# Side-chain swaps in a minibinder against the kinase RsbW

The binder covered a largely helical surface of the serine/threonine-protein kinase RsbW from *Saccharopolyspora antimicrobica*, a surface combining nonpolar, acidic and aromatic side chains. All structures and binding outcomes described here were computed, and none was measured.

Target sequence: MVASQVPGDMHPVDVVVPVRQDEVGLAAVAATVAREDGFSAELVDDLLVVVQAVGAVLDTLAVSQAAARWQFRPRADGLAISAEVRTECTVAWPVSTWTAWHVLHSLVSEVASQDLNRAQTHRVRITARWQGIDLPNVQDATADQ

Starting binder sequence: SRAMRVLKELQPIFRESYLRQLDENPDPEVREEILRDMRKSEEFFRKAKAVLRPELRRRGIPA

Predicted complex (target, then binder):
Amino acid sequence: MVASQVPGDMHPVDVVVPVRQDEVGLAAVAATVAREDGFSAELVDDLLVVVQAVGAVLDTLAVSQAAARWQFRPRADGLAISAEVRTECTVAWPVSTWTAWHVLHSLVSEVASQDLNRAQTHRVRITARWQGIDLPNVQDATADQ
Amino acid sequence: SRAMRVLKELQPIFRESYLRQLDENPDPEVREEILRDMRKSEEFFRKAKAVLRPELRRRGIPA
Repeated sequence: MVASQVPGDMHPVDVVVPVRQDEVGLAAVAATVAREDGFSAELVDDLLVVVQAVGAVLDTLAVSQAAARWQFRPRADGLAISAEVRTECTVAWPVSTWTAWHVLHSLVSEVASQDLNRAQTHRVRITARWQGIDLPNVQDATADQ
Repeated sequence: SRAMRVLKELQPIFRESYLRQLDENPDPEVREEILRDMRKSEEFFRKAKAVLRPELRRRGIPA
């Protein structure tokens, strides 16, 4: 893959992956996306942890035999990640999601969940904005107080 | 890496939280559920660290 010199000139990636089964495949997709955006190997590794954290939340919330729809949208300074699954859980999330959710909040600049309730189905979507900048200024510089 | 720092910081916090939950709940069925949740949490940390594996130091020396 030839490294792109024009950030944000990448096409979005939209994939469907079975939950609770193929974390290796999802990691490979995320790595491919990050490589096409020209991120360093170290930043790609951080991205893989972000993706694993989103996946862990979805694995807990998803109905049996669900598949997660993932979207990766390149940004000038990182990646917008969206993933959704069909869920039985429409109120409070189980305690077992807290680990991954906290890790996710520690690694991304924005993260949110959205209930997508339509007549016959309930879905949950997680969106995250991951910044591929090696110098995370917002937390380290100001949080040292 | 930033991810490794976060994982190392958070893992003991969550482990202690689950251990405290075990101390507060003598009911065997509740304890079993807490142990399952703790195991999922530890597995998450193990898998995430495996992605960041010691090869972060080897990234300048590919295998």

The 63-residue binder met the target mainly through two helices. Each variant was made from, and compared with, the best design so far, called the reference.

## S41R, K47L and L56F

The binder was modified through S41R, K47L and L56F, and its predicted affinity fell sharply. In the binder's second helix, Ser41 had hydrogen-bonded to target Thr99, Lys47 had grazed target Gln52, and Leu56 had no consistent partner. The variant could not be placed reliably on the target. Arginine may have been too long for the serine's position, but that swap was not tested alone.

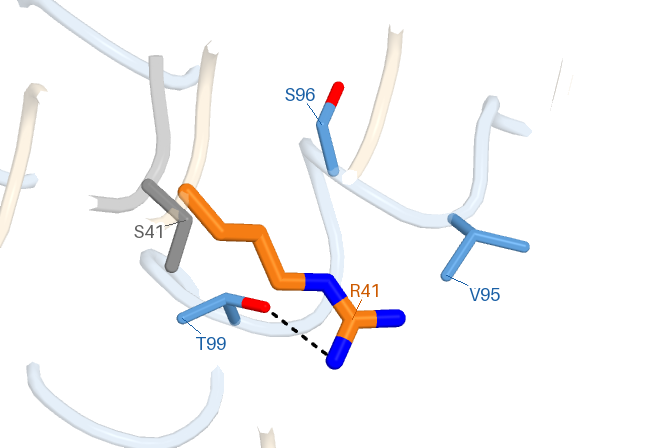
S41R beside target Val95, Ser96 and Thr99, with the old side chain in gray, the new one in orange and target residues in blue. Dashes in these pictures mark polar contacts in a single prediction; a bond that most other predictions lack is treated as absent in the text.

## L7R

L7R was predicted to be a major setback. Leu7, in the binder's first helix, had rested against target Val103, and with arginine there no dependable binding mode emerged. Placing a charged group against a nonpolar valine probably cost hydration without offering a partner in return.

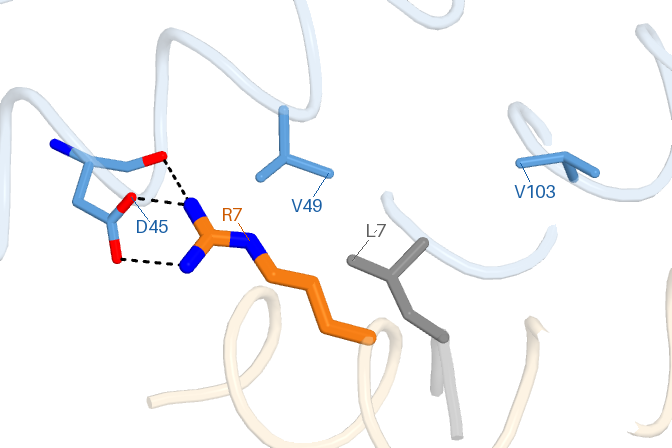
L7R near target Asp45, Val49 and Val103.

## F14W, F44W and A48R

F14W, F44W and A48R greatly weakened modelled binding. Binder Phe14 had lain against target Trp98, Thr99 and His102, and binder Phe44 against target Ala53, Ala56, Thr99, Ala100 and Val103. Binder Ala48 had only brushed target Val49 and Gln52. The variant's placement was uncertain. Every swap added bulk, so crowding was plausible, though its source could not be identified.

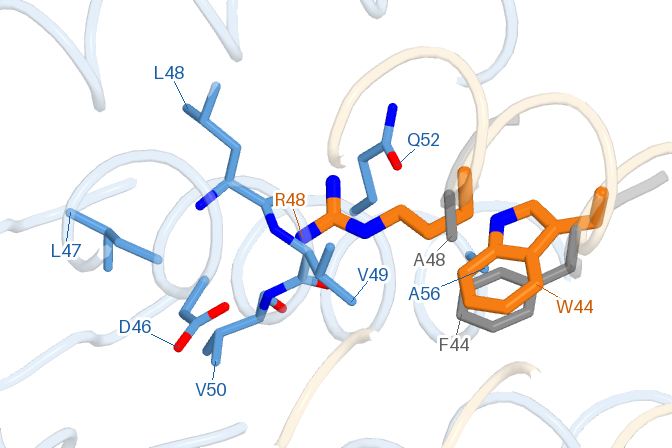
F44W and A48R, overlaid on the reference pose, near target Val49, Gln52 and Ala56.

## L7H, F44E and F45Y

Compared with the reference, L7H, F44E and F45Y were predicted to reduce affinity severely. The swaps added polarity where binder Leu7 had met target Val103, Phe44 had covered the alanine-rich patch, and Phe45 had touched target Thr99. No convincing complex resulted. A carboxylate seemed especially ill suited to that patch, although any of the swaps could have contributed.

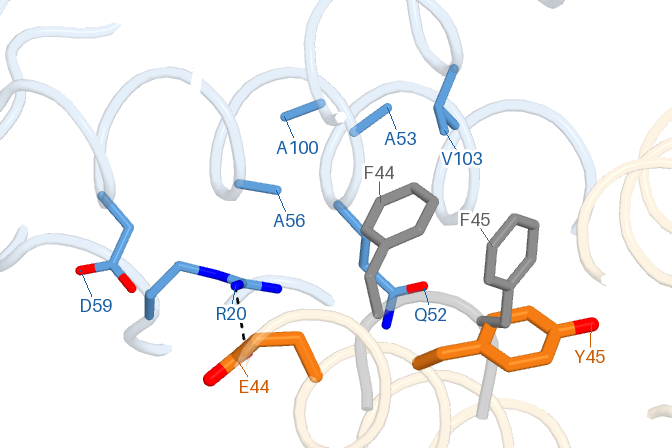
F44E and F45Y near target Ala53, Ala56, Ala100 and Val103.

## A3T, S41A and F44Y

In the predictions, A3T, S41A and F44Y were highly detrimental to binding. Binder Thr3 still hydrogen-bonded to target Asp46, as the alanine backbone had, but no longer packed against it. Binder Ala41 touched target Thr99 but lacked the hydroxyl for the former hydrogen bond. Binder Tyr44 kept target Ala53, Ala56 and Val103 while losing Thr99 and Ala100. Both changes around Thr99 may have mattered, but their effects were not separated.

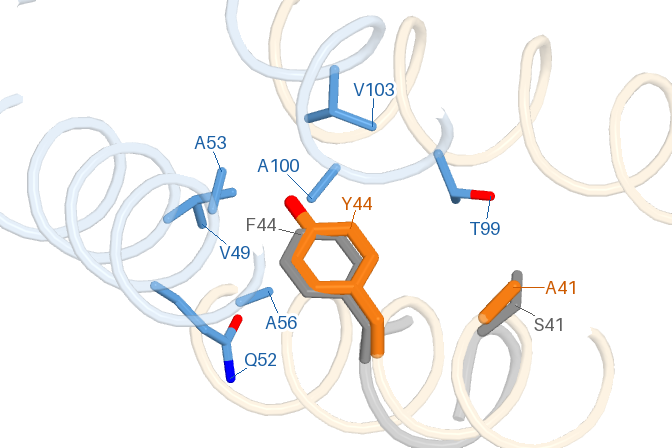
F44Y and S41A near target Ala53, Ala56, Thr99, Ala100 and Val103.

## L52M

As a variant of the reference, L52M was predicted to bind about equally well. In the binder's second helix, methionine lay against target Asp45 and Val49 just as leucine had, suggesting that either nonpolar chain fitted. The swap was not kept.

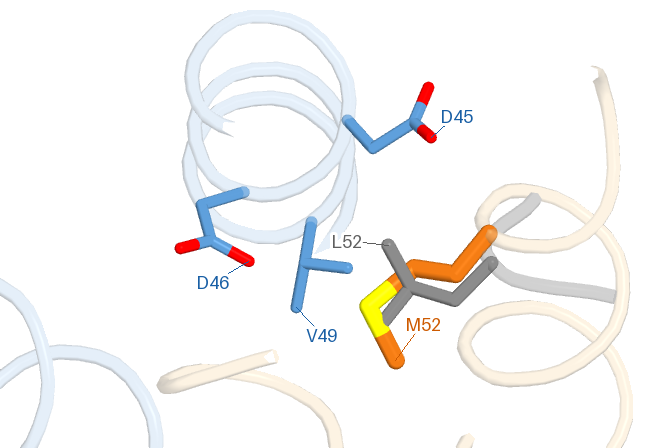
L52M near target Asp45, Asp46 and Val49.

## S1Y

S1Y altered the binder's N-terminus, and computed affinity fell. Binder Ser1 had touched target Glu42 and hydrogen-bonded to Asp46, whereas tyrosine made only a backbone hydrogen bond to Glu42. Nearby, binder Arg2 lost its bond to the backbone of target Ser106, and binder Ala3 left target Asp46 and Leu107. The ring may have unsettled this end of the helix, outweighing a new salt bridge from binder Glu55 to target Arg35. The starting design remained the reference.

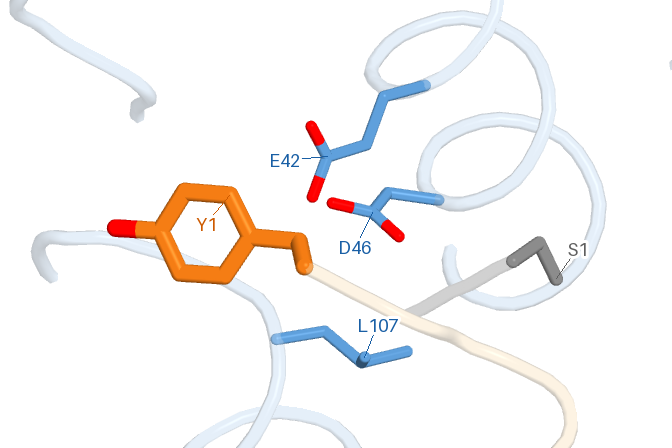
S1Y, with the old binder overlaid on the new pose, near target Glu42, Asp46 and Leu107.

## F14M

F14M was a predicted improvement. Methionine, in the binder's first helix, retained target Trp98 and Thr99 but gave up His102. Elsewhere, binder Arg2 formed a salt bridge with target Asp46, Leu7 reached target Val49, and Val51 reached target Gln52, while some N-terminal packing disappeared. The flexible chain may have let the binder settle differently, since the local contacts alone did not explain the gain. This variant became the reference.

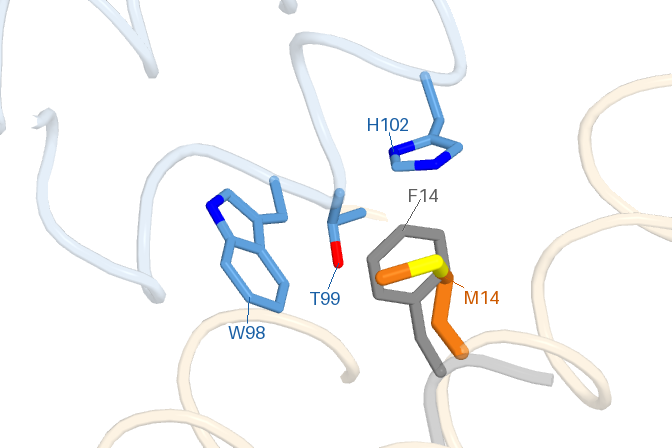
F14M near target Trp98, Thr99 and His102.

## A3L

A3L markedly weakened predicted binding. In the reference, binder Ala3 touched target Asp45, and leucine extended this to Val49 and Leu107. However, binder Val6 lost target Ser106 and Leu107, and binder Leu7 lost target Val103. The larger residue probably propped the first helix away from the surface, gaining contact at its neighbors' expense.

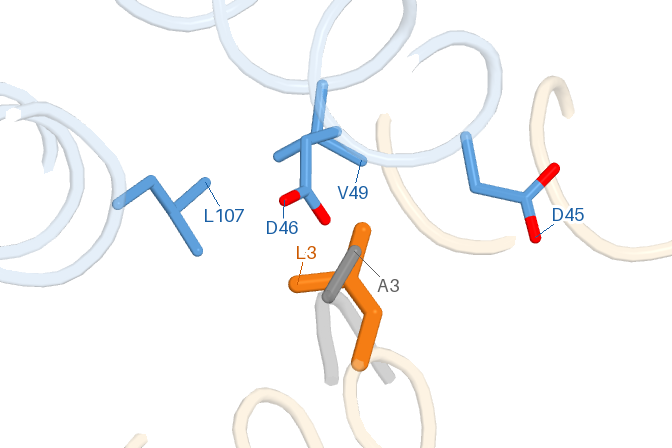
A3L near target Asp45, Asp46, Val49 and Leu107.

## L10N

Compared with the reference, L10N was predicted to roughly preserve affinity. Binder Leu10 had packed against target His102 and Val103. Asparagine stayed against His102 and hydrogen-bonded to it, but left Val103. Binder Phe45 picked up that valine, while Leu7, Phe44 and Leu52 each shed some packing. The polar bond may have offset these losses. The swap was not adopted.

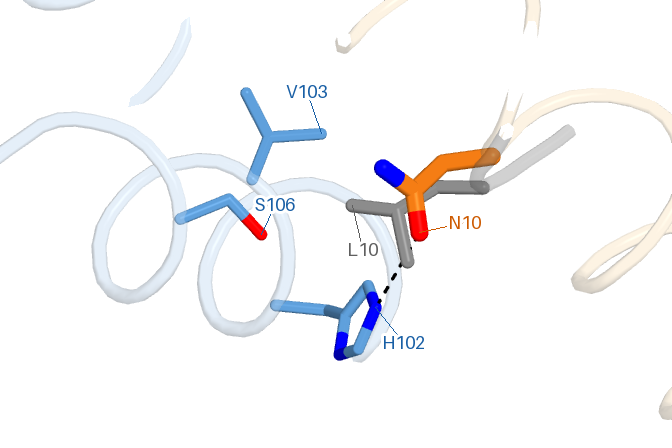
L10N near target His102, Val103 and Ser106.

## R59Y

Relative to the reference, R59Y was expected to be very detrimental to binding. Arg59, late in the binder's second helix, had lain against target Ala41 and formed a salt bridge with Asp45. The uncharged tyrosine found no lasting partner. Binder Arg57 paired with target Asp45 instead, but this apparently did not replace the original arrangement.

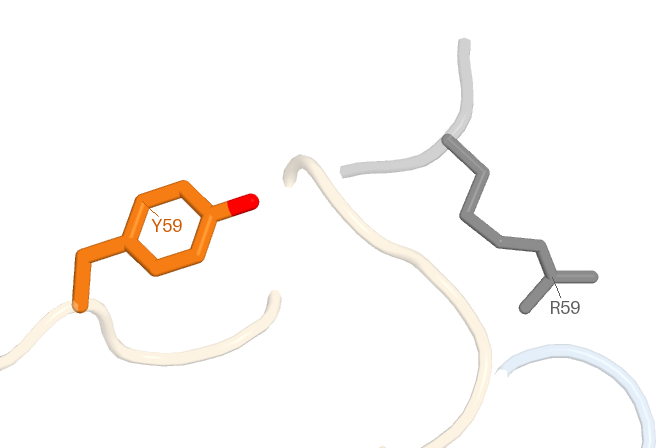
R59Y, with the old binder overlaid on the new pose and no target residue close enough to be drawn.

## S41H, F44Q and L52R

The variant carrying S41H, F44Q and L52R was a much weaker binder in the modelling. The swaps replaced the binder serine bonded to target Thr99, the ring covering the target's alanine-rich patch, and the leucine against target Asp45 and Val49. No trustworthy pose was found. Loss of nonpolar packing along the second helix was a plausible cause, as was crowding by histidine.

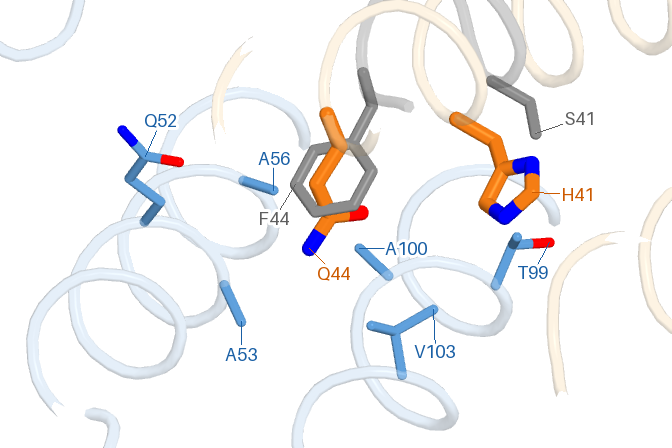
F44Q and S41H near target Gln52, Ala53, Ala56, Thr99 and Val103.

## L7F, Y18R and Q21M

With L7F, Y18R and Q21M in the binder's first helix, predicted affinity dropped steeply. Binder Phe7 kept leucine's partners, target Val49 and Val103. Binder Arg18 traded tyrosine's packing on target Val95 for a hydrogen bond to its backbone, and Met21 packed on that valine, which glutamine had only skimmed. These local changes offered little explanation. Farther away, binder Arg59 lost target Ala41 and Asp45, perhaps reflecting an unfavorable shift of the binder.

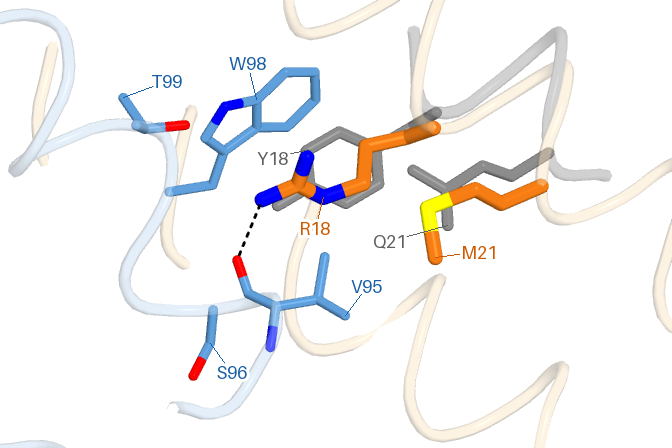
Y18R and Q21M near target Val95, Ser96, Trp98 and Thr99.

## M14K, D37N and R58K

M14K, D37N and R58K together amounted to a large predicted setback. Binder Met14 had packed on target Trp98 and Thr99, Asp37 had touched target Ser96, and Arg58 had sat near the like-charged target Arg35. The variant had no well-defined position on the target. Introducing a charge at the packed position 14 was a possible cause, although it was not isolated.

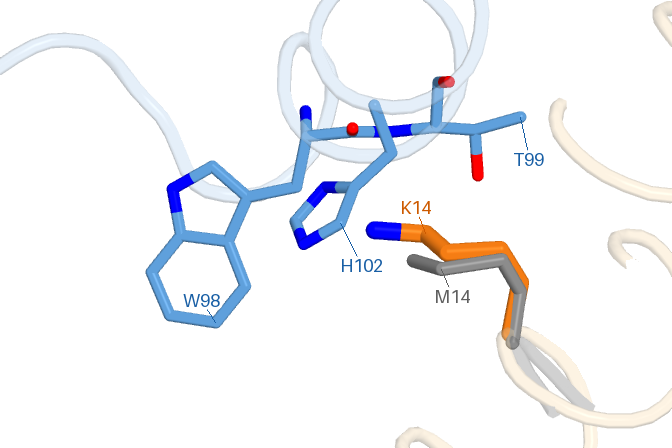
M14K, overlaid on the reference pose, near target Trp98, Thr99 and His102.

## M14F, D37N and V51I

M14F, D37N and V51I strengthened predicted binding. The binder's restored Phe14 regained target His102 alongside Trp98 and Thr99. Binder Asn37 kept target Ser96 and added Val95, perhaps approaching more easily without a charge. Binder Ile51 offered a larger nonpolar side chain to valine's partners, target Leu48 and Gln52, and binder Arg2 again packed on target Leu107.

Because methionine had earlier outperformed phenylalanine, the gain plausibly involved the other swaps, but none could be credited individually. All three were carried into the new reference.

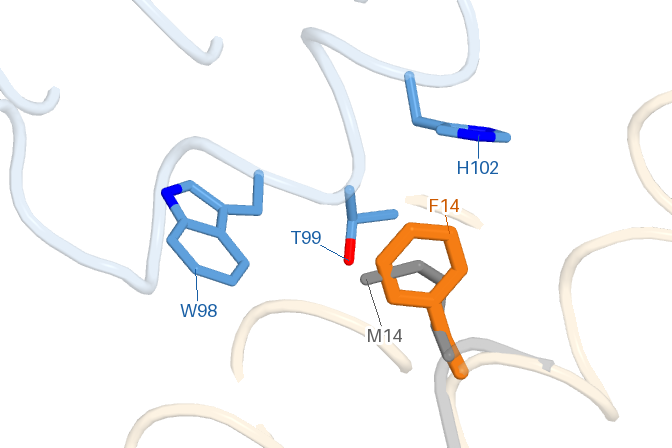
M14F near target Trp98, Thr99 and His102.

## L10N with Phe14, Asn37 and Ile51

Compared with this reference, L10N was predicted to leave affinity about unchanged. The binder's asparagine again exchanged leucine's packing on target His102 and Val103 for a hydrogen bond to His102. Binder Leu7, Phe44 and Leu52 lost target Val103, Ala56 and Val49, respectively. The trade again appeared even, and Leu10 was retained.

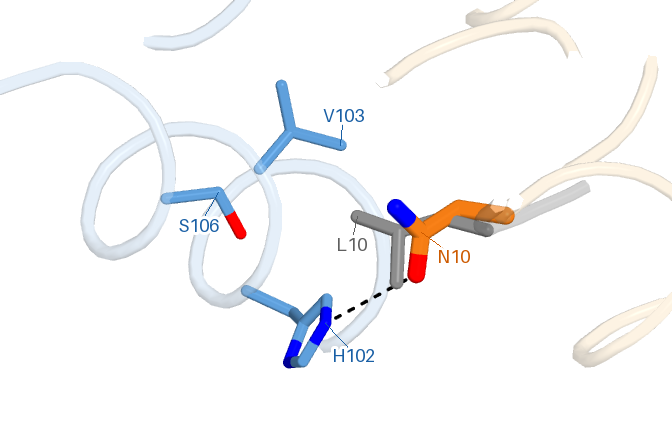
L10N near target His102, Val103 and Ser106.

## The resulting design and the target's preferences

The best design came from M14F, D37N and V51I. With position 14 back at phenylalanine, it differed from the start only by D37N and V51I. It was predicted to bind far better than the starting design, with a confidently modelled interface.

Final binder sequence: SRAMRVLKELQPIFRESYLRQLDENPDPEVREEILRNMRKSEEFFRKAKAILRPELRRRGIPA

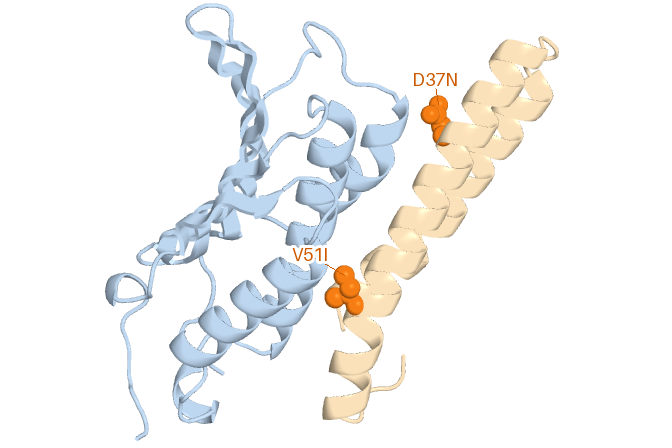
The final complex, with the target in pale blue, the binder in pale orange and side chains differing from the start as orange spheres.

The predictions favored a closely fitted nonpolar center, with binder Leu7 against target Val49 and Val103, and binder Phe44 over target Ala53, Ala56, Ala100 and Val103. Next to it, binder Ser41 hydrogen-bonded to target Thr99. Every variant altering positions 41 or 44 fared much worse, though always with other swaps present. The binder accommodated phenylalanine or methionine at 14, leucine or methionine at 52, and leucine or asparagine at 10. Asn37 and Ile51 were favored as a pair.

At the target's acidic edge, the predictions favored small binder residues at 1 and 3, with Arg2 paired to target Asp46 and Arg59 to target Asp45. They argued against bulk at positions 1 and 3, a positive charge at 7, and trading the Arg59 salt bridge for an aromatic ring.